Designing an antibody against UPF0102 protein ENI55_00915

This site on the bacterial UPF0102 protein ENI55_00915 poses a mixed chemical problem. A greasy helical surface of leucine, alanine and methionine lies beside flexible, positively charged arginines, and a binder has to accommodate both. All structures and binding effects here are computed predictions, not measurements, and may be mistaken.

The target sequence is: MRFGRRAELLAALSLMLKGYRILRRRFKTSTGEIDLIARRGRLLIAVEVKARQTLGQAAEAVTPGQRARIVRALEVFIAARPDCARMDIRFDVMAVRPRCWPVHLKDAWRPDA

The starting antibody Fv is: VH: QVQLQESGPGLVKPSETLSLTCTVSGFDLSEDDVHWVRQAPGKGLEWLGVIGEDEETAYNTPFTSRLTISVDTSKNQFSLKLSSVTAADTAVYYCAREWILFLDHWGQGTLVTVSS VL: EIVLTQSPDFQSVTPKEKVTITCRASQSIFIILHWYQQKPDQSPKLLIKHSKLLESGIPSRFSGSGSGTDFTLTINSLEAEDAATYYCQQISSNPLTFGQGTKLEIK

A model of the two together, with the target as the first chain:
Amino acid sequence: MRFGRRAELLAALSLMLKGYRILRRRFKTSTGEIDLIARRGRLLIAVEVKARQTLGQAAEAVTPGQRARIVRALEVFIAARPDCARMDIRFDVMAVRPRCWPVHLKDAWRPDA
Amino acid sequence: QVQLQESGPGLVKPSETLSLTCTVSGFDLSEDDVHWVRQAPGKGLEWLGVIGEDEETAYNTPFTSRLTISVDTSKNQFSLKLSSVTAADTAVYYCAREWILFLDHWGQGTLVTVSS
Amino acid sequence: EIVLTQSPDFQSVTPKEKVTITCRASQSIFIILHWYQQKPDQSPKLLIKHSKLLESGIPSRFSGSGSGTDFTLTINSLEAEDAATYYCQQISSNPLTFGQGTKLEIK
């Protein structure tokens, strides 16, 4: 199993232990993709998983182009699911280094930036 | 909505090849792993193998020379072939979907009897 | 290969009693340990994932605990419908393995 796939599964497990329900992995659309989509109560999160050696560039880990693609993909996901239409939205990053537990960067960026 | 259903012949002669199909719906065949597990009558569960991303497979050691697992995404089907069968291969055969490192959905199982 | 050893192999129990089943792994598997229930002529059904997380639709009388090598499934107030065989299972490393099973019968 490749490191990127293990990183994604470990990130998903970390979220489950925090009480999130994983709704989708590797959600792909013609205009973008999201590594993980999860919910906890009325909170819906789109999570980008980064398999990086350092955490000091968390804000730069998701480029403006990637952010736009994630937002568009999440809009497609919500449009197909009426129960998600009124949920609070947050965009997170999870950083995974080899042999380390994932670091969860909550509210890592916002669409209007 | 995730559904798996095994099918195949119920009787196979010794030395022949056992061939099963698992028809699936409700998940992405190219992303999620599908496992094959069998259970001899009155016995425990025995893992046979898995097929996952990029059609990569892994087989349990006793079966590496006899087992082939494959997928046909156009038909929403996974297949299992076990060659050179004996009476010891008599079992109920299950396919199961892996979600986040656990098997959340199983097929109903199909009994295969190897009889001489 | 990681061997999972369950205890007991068989137990006859009275309704409303507390039942504890253990599973011991031959190597540490962190929390990547799951519990399944199987009734006669049925496929296995997921009860507990990742040691302690209850699967949706499973009654709250079921609970799990443990990490590393020692794991426990508990049924706090046994009901007649809980008569079944219970398996622990790990997927921490290949090959995926199951415990030998624990059969519960109602007195």

Numbering runs sequentially along each chain, without an antibody scheme. Binder residues are marked heavy or light, and all others belong to the target. Each mutant is built on the best design so far and compared with it.

Does heavy G52Y/L101F with light I31V make this binder stickier? Yes, it is predicted to be stickier. In CDR-H3, heavy L101 only grazes L9, whereas the broader phenylalanine lies against L9, L10 and L13. Heavy Y52 brushes M1, light V31 keeps the contact with L17, and heavy E53 switches its salt bridge from R26 to R5. Covering more leucine surface probably helps, though no mutation is tested alone. All three are carried forward.

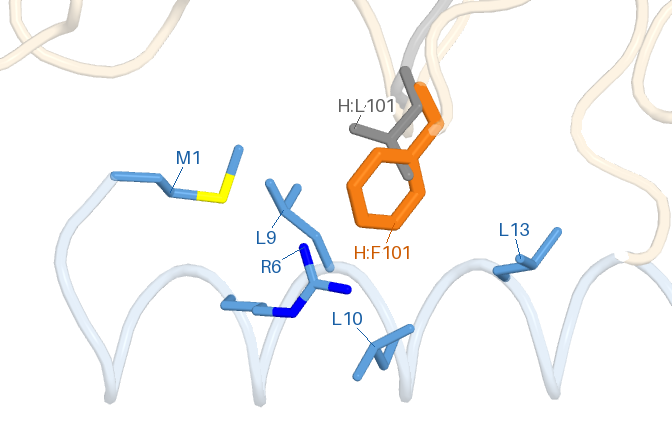
Heavy L101F beside target M1, R6, L9, L10 and L13, with the old side chain gray, the new one orange and the target blue. Here and below, any dashes link polar atoms that lie close in one sampled model; the discussion ignores those that don't recur across predictions.

What is heavy E31L/E53K with light F30I likely to do to binding? Likely diminish it greatly. Beforehand, heavy E31 pairs with R26 and K28, heavy E53 pairs with R2 and R5, and light F30 rests on L17 and W101. The mutant cannot be placed reliably, but removing two acids and adding a lysine near arginines is plausibly costly.

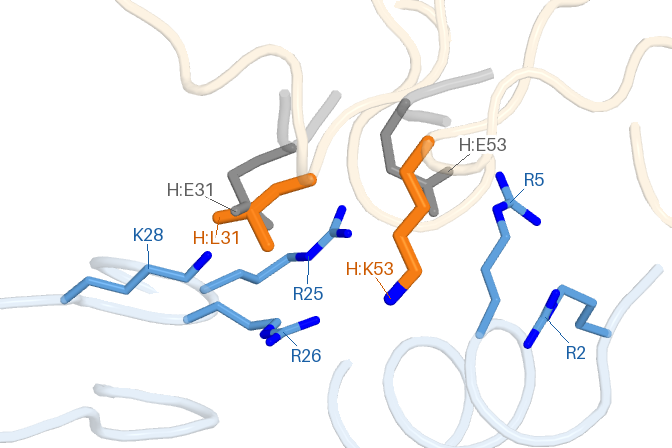
Heavy E31L/E53K with target R2, R5, R25, R26 and K28.

Would the binder bind better or worse after heavy Y52R/E53S with light F30R? Much worse, by prediction. Heavy R52 gains contact with M1, but heavy S53 offers only a hydrogen bond to R5 in place of salt bridges to R2 and R5. Light R30 loses L17 and hardly reaches W101. Added positive charge probably suits this basic site poorly.

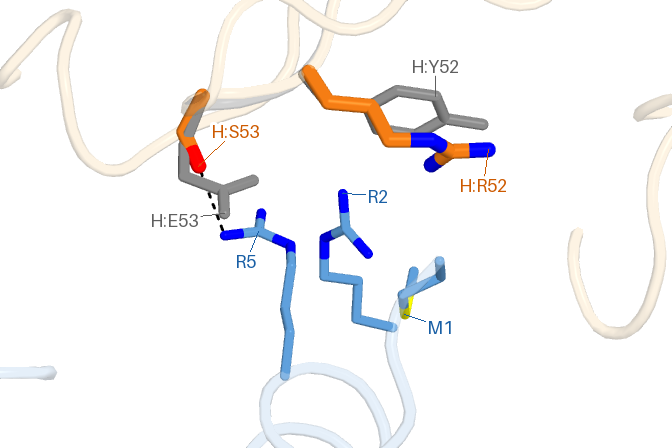
Heavy Y52R/E53S with target M1, R2 and R5.

Does heavy D33Y/D54P with light K49R make the binder stickier? No, it is modelled as far less sticky. Heavy Y33 leans on M1 and R5 but gives up the salt bridge to R5, while heavy P54 loses the one to R2. Light R49 keeps little of the lysine's contact with M16. The new packing apparently cannot repay these losses.

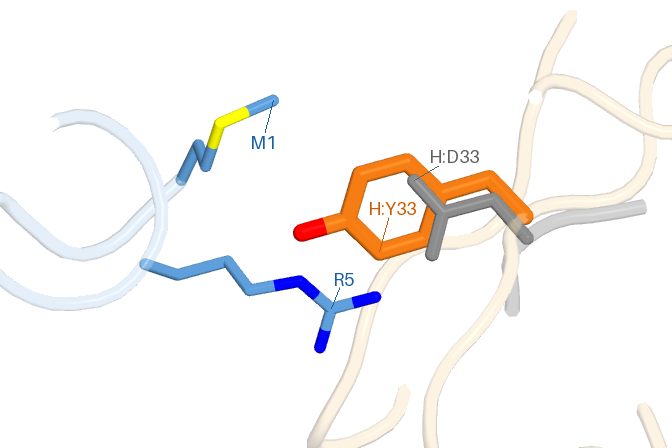
Heavy D33Y with target M1 and R5.

What should heavy D54L/I100N with light L53Y do to binding? Likely weaken it sharply. Heavy I100 ordinarily nestles among A12, L13, M16, I22 and R25, heavy D54 pairs with R2, and light L53 meets M16. No dependable arrangement emerges for the mutant, though a polar asparagine seems ill suited to that largely greasy hollow.

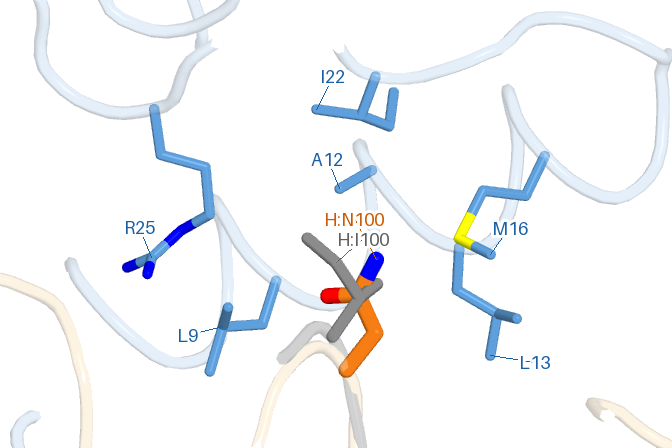
Heavy I100N, overlaid on the earlier design's pose, with target L9, A12, L13, M16, I22 and R25.

Would binding be better or worse after heavy E31Y with light F30Y/H50W? Far worse, the prediction says. The acid that pairs with R26 and K28 disappears, and larger rings replace light F30, against L17 and W101, and light H50, against L13 and M16. Lost charge or crowding could be responsible, but the new contacts are too uncertain to tell.

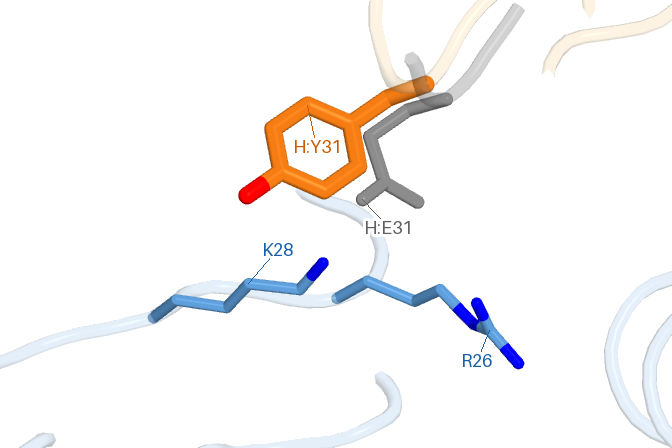
Heavy E31Y, overlaid on the earlier design's pose, with target R26 and K28.

Does heavy D32S/A58D with light N94D/P95T make the binder stickier? Yes, as computed. Heavy S32 gives up a salt bridge to R25, while neighboring heavy E31 turns from R26 to pair with R24 and hydrogen-bonds to the backbone of R25. Heavy D58 newly brushes M1, and neither light position makes lasting contact before or after. The rearrangement or the extra negative charge may help. All four mutations are kept.

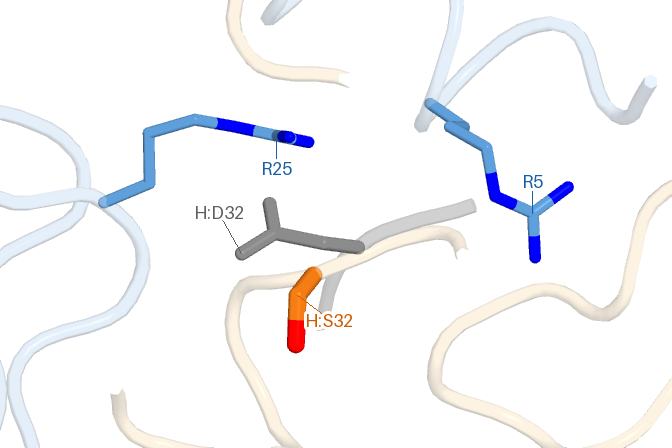
Heavy D32S with target R5 and R25.

What is heavy F101V with light F30W/S92L likely to do to binding? Likely reduce it severely. Valine seems too short to span L9, L10 and L13 as heavy F101 does. Bulk also grows at light F30, against L17 and W101, and at light S92, near M1 and R6. Without a trustworthy structure for the mutant, the cause stays open.

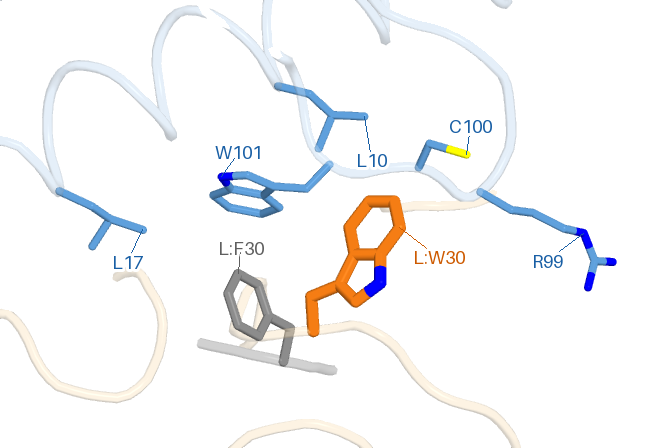
Light F30W with target L10, L17, R99, C100 and W101.

Would the binder bind better or worse after heavy S30T/Y52F/E53V? Worse, in the model. Heavy V53 cannot form the glutamate's salt bridges to R5 and R26, a plausible main cost. Heavy F52 keeps R5 but loses M1, heavy T30 drops a faint contact with R26, and heavy E31 lets go of R25.

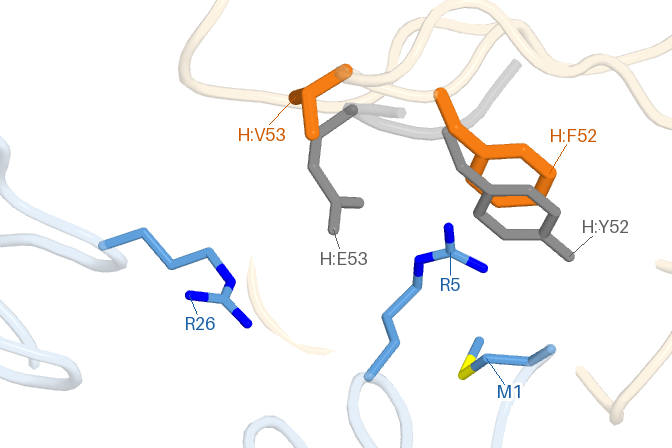
Heavy Y52F/E53V with target M1, R5 and R26.

Does heavy D33E/D54Q/E56D with light I32Y make the binder stickier? No, it is expected to be much less sticky. Heavy E33 gains salt bridges to R5 and R25, heavy D56 gains one to R2, and light Y32 reaches L10 as well as L13. However, heavy Q54 loses the pairing with R2 and R5, heavy E53 loses R5, and light F30 leaves L17. These mixed changes do not explain so large a drop.

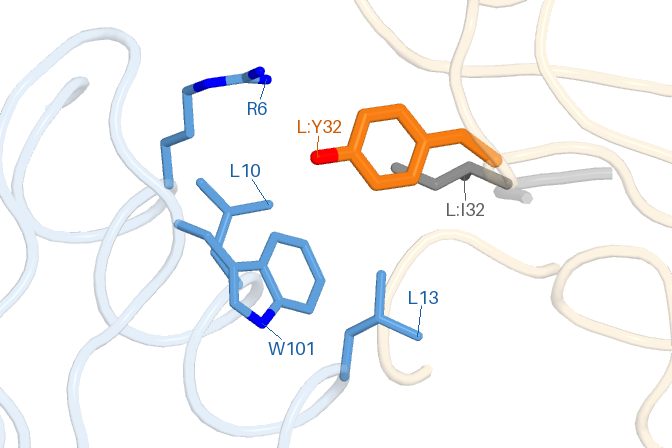
Light I32Y with target R6, L10, L13 and W101.

How is heavy S32D/E53D/F101L likely to affect binding? It is likely to diminish it. Heavy D53 retains the salt bridges to R5 and R26, and heavy D32, like the serine, finds no steady partner. Heavy L101 holds L9 but loses L10 and L13, and heavy I100 also slips off L13. Poorer coverage of the helix is the likeliest cause.

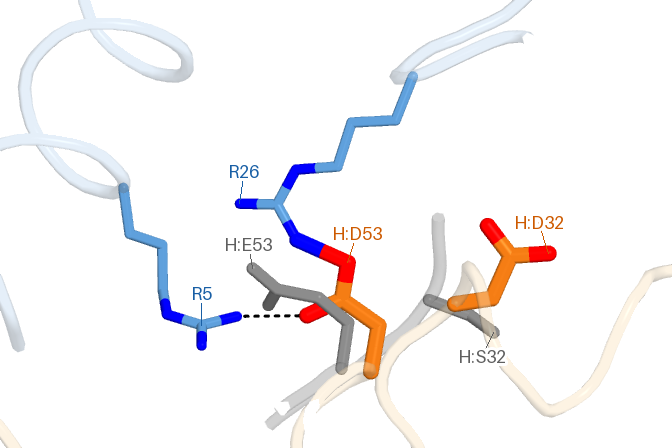
Heavy S32D/E53D with target R5 and R26.

Would binding be better or worse after heavy S30T/D58S/F101Y with light F30A? Worse, as modelled. Heavy Y101 keeps L9 and L10 but misses L13, and little light A30 reaches neither L17 nor W101. Heavy T30 still skims R26, while heavy S58 loses a slight touch on M1. Burying less hydrophobic surface could account for the decline.

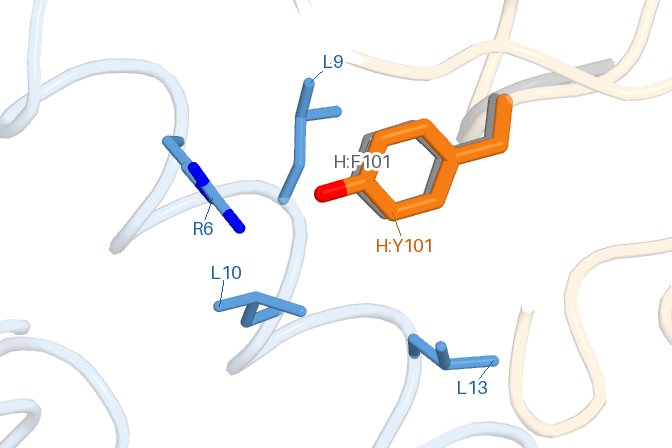
Heavy F101Y with target R6, L9, L10 and L13.

Does heavy D28W/I100L with light K49T/H50L make the binder stickier? No, it is predicted to be far less sticky. Heavy W28 forfeits a salt bridge to R24. Heavy L100, branched differently from isoleucine, meets M16, I22 and R25 but leaves A12 and L13, suggesting that shape matters here. Light T49 loses M16, although light L50 still covers L13 and M16.

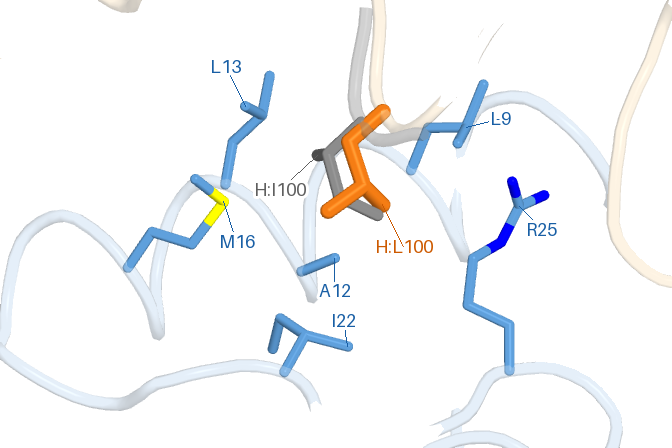
Heavy I100L with target L9, A12, L13, M16, I22 and R25.

What is heavy Y52F/F101I with light S93G likely to do to binding? Likely lessen it. Heavy I101 retains only L9 from the leucine patch, again suggesting that an aliphatic side chain cannot match the ring's reach. Contact with M1 suffers too, as heavy F52 leaves it and light G93 loses the serine's backbone hydrogen bond to it.

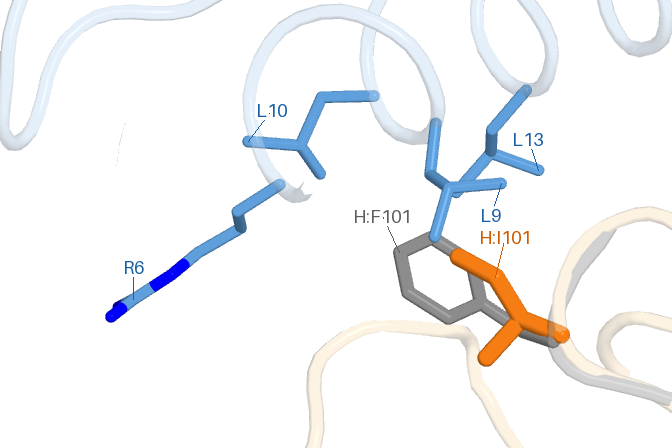
Heavy F101I with target R6, L9, L10 and L13.

Would the binder bind better or worse after heavy E56D with light I32F/S93Y? Much worse, by prediction. Beforehand, light I32 sits against L13, light S93 bonds backbone to backbone with M1, and heavy E56 grazes R2. The new rings may crowd the interface, but the mutant's placement is too doubtful to show it.

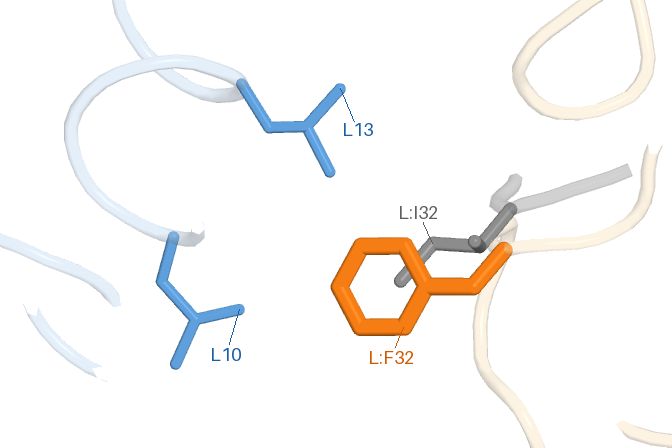
Light I32F with target L10 and L13.

Does heavy E53D with light L33F/I91S make the binder stickier? Yes, it is computed to be stickier. Heavy D53 keeps the salt bridges to R5 and R26, light F33 stays off the target like the leucine, and light S91 newly brushes R6. Elsewhere, heavy D33 pairs with R5, the light S92 backbone hydrogen-bonds to R6, and light D94 bonds to the backbone of M1. The light mutations may let CDR-L3 settle closer, though none is isolated. All three mutations are kept.

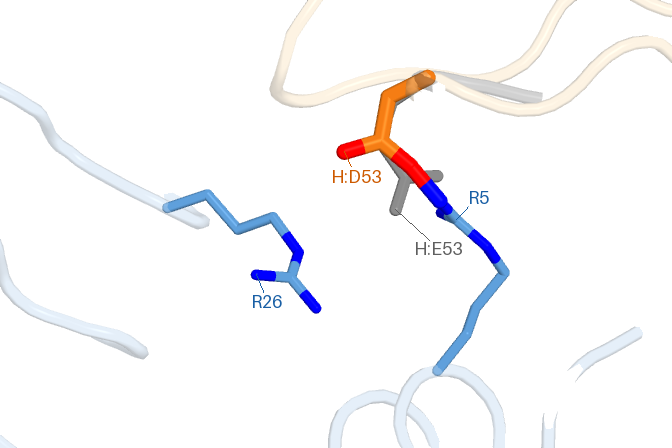
Heavy E53D with target R5 and R26.

This mutant is the best overall, with a confidently modelled interface and far better predicted binding than the start. It carries heavy D32S/G52Y/E53D/A58D/L101F and light I31V/L33F/I91S/N94D/P95T.

Its sequence is: VH: QVQLQESGPGLVKPSETLSLTCTVSGFDLSESDVHWVRQAPGKGLEWLGVIYDDEETDYNTPFTSRLTISVDTSKNQFSLKLSSVTAADTAVYYCAREWIFFLDHWGQGTLVTVSS VL: EIVLTQSPDFQSVTPKEKVTITCRASQSIFVIFHWYQQKPDQSPKLLIKHSKLLESGIPSRFSGSGSGTDFTLTINSLEAEDAATYYCQQSSSDTLTFGQGTKLEIK

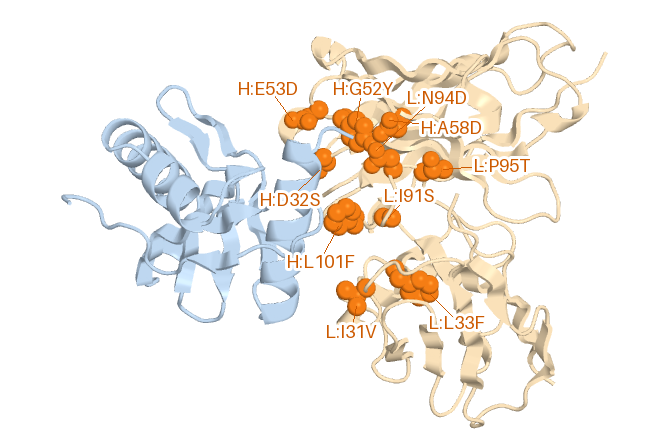
The whole final complex, with the target pale blue, the binder pale orange and side chains that differ from the start as orange spheres.

The predictions favor a closely fitted hydrophobic center: phenylalanine at heavy 101 across L9, L10 and L13, isoleucine at heavy 100 against A12, L13 and M16, and light F30 on L17 and W101. Heavy W99 and heavy F102, never varied, extend this surface. Around it they favor acids, with heavy 28 and 31 facing R24, heavy 33, 53 and 54 among R2, R5 and R26, and light 94 near R6. Tyrosine at heavy 52 covers M1 and R5.

Because mutations come in groups, each preference is an inference. Taken together, the predictions argue against removing acids from heavy 28, 31, 33, 53 or 54, adding positive charge near the arginines, shrinking or reshaping heavy I100 and heavy F101, and putting larger rings at light 30 or 32.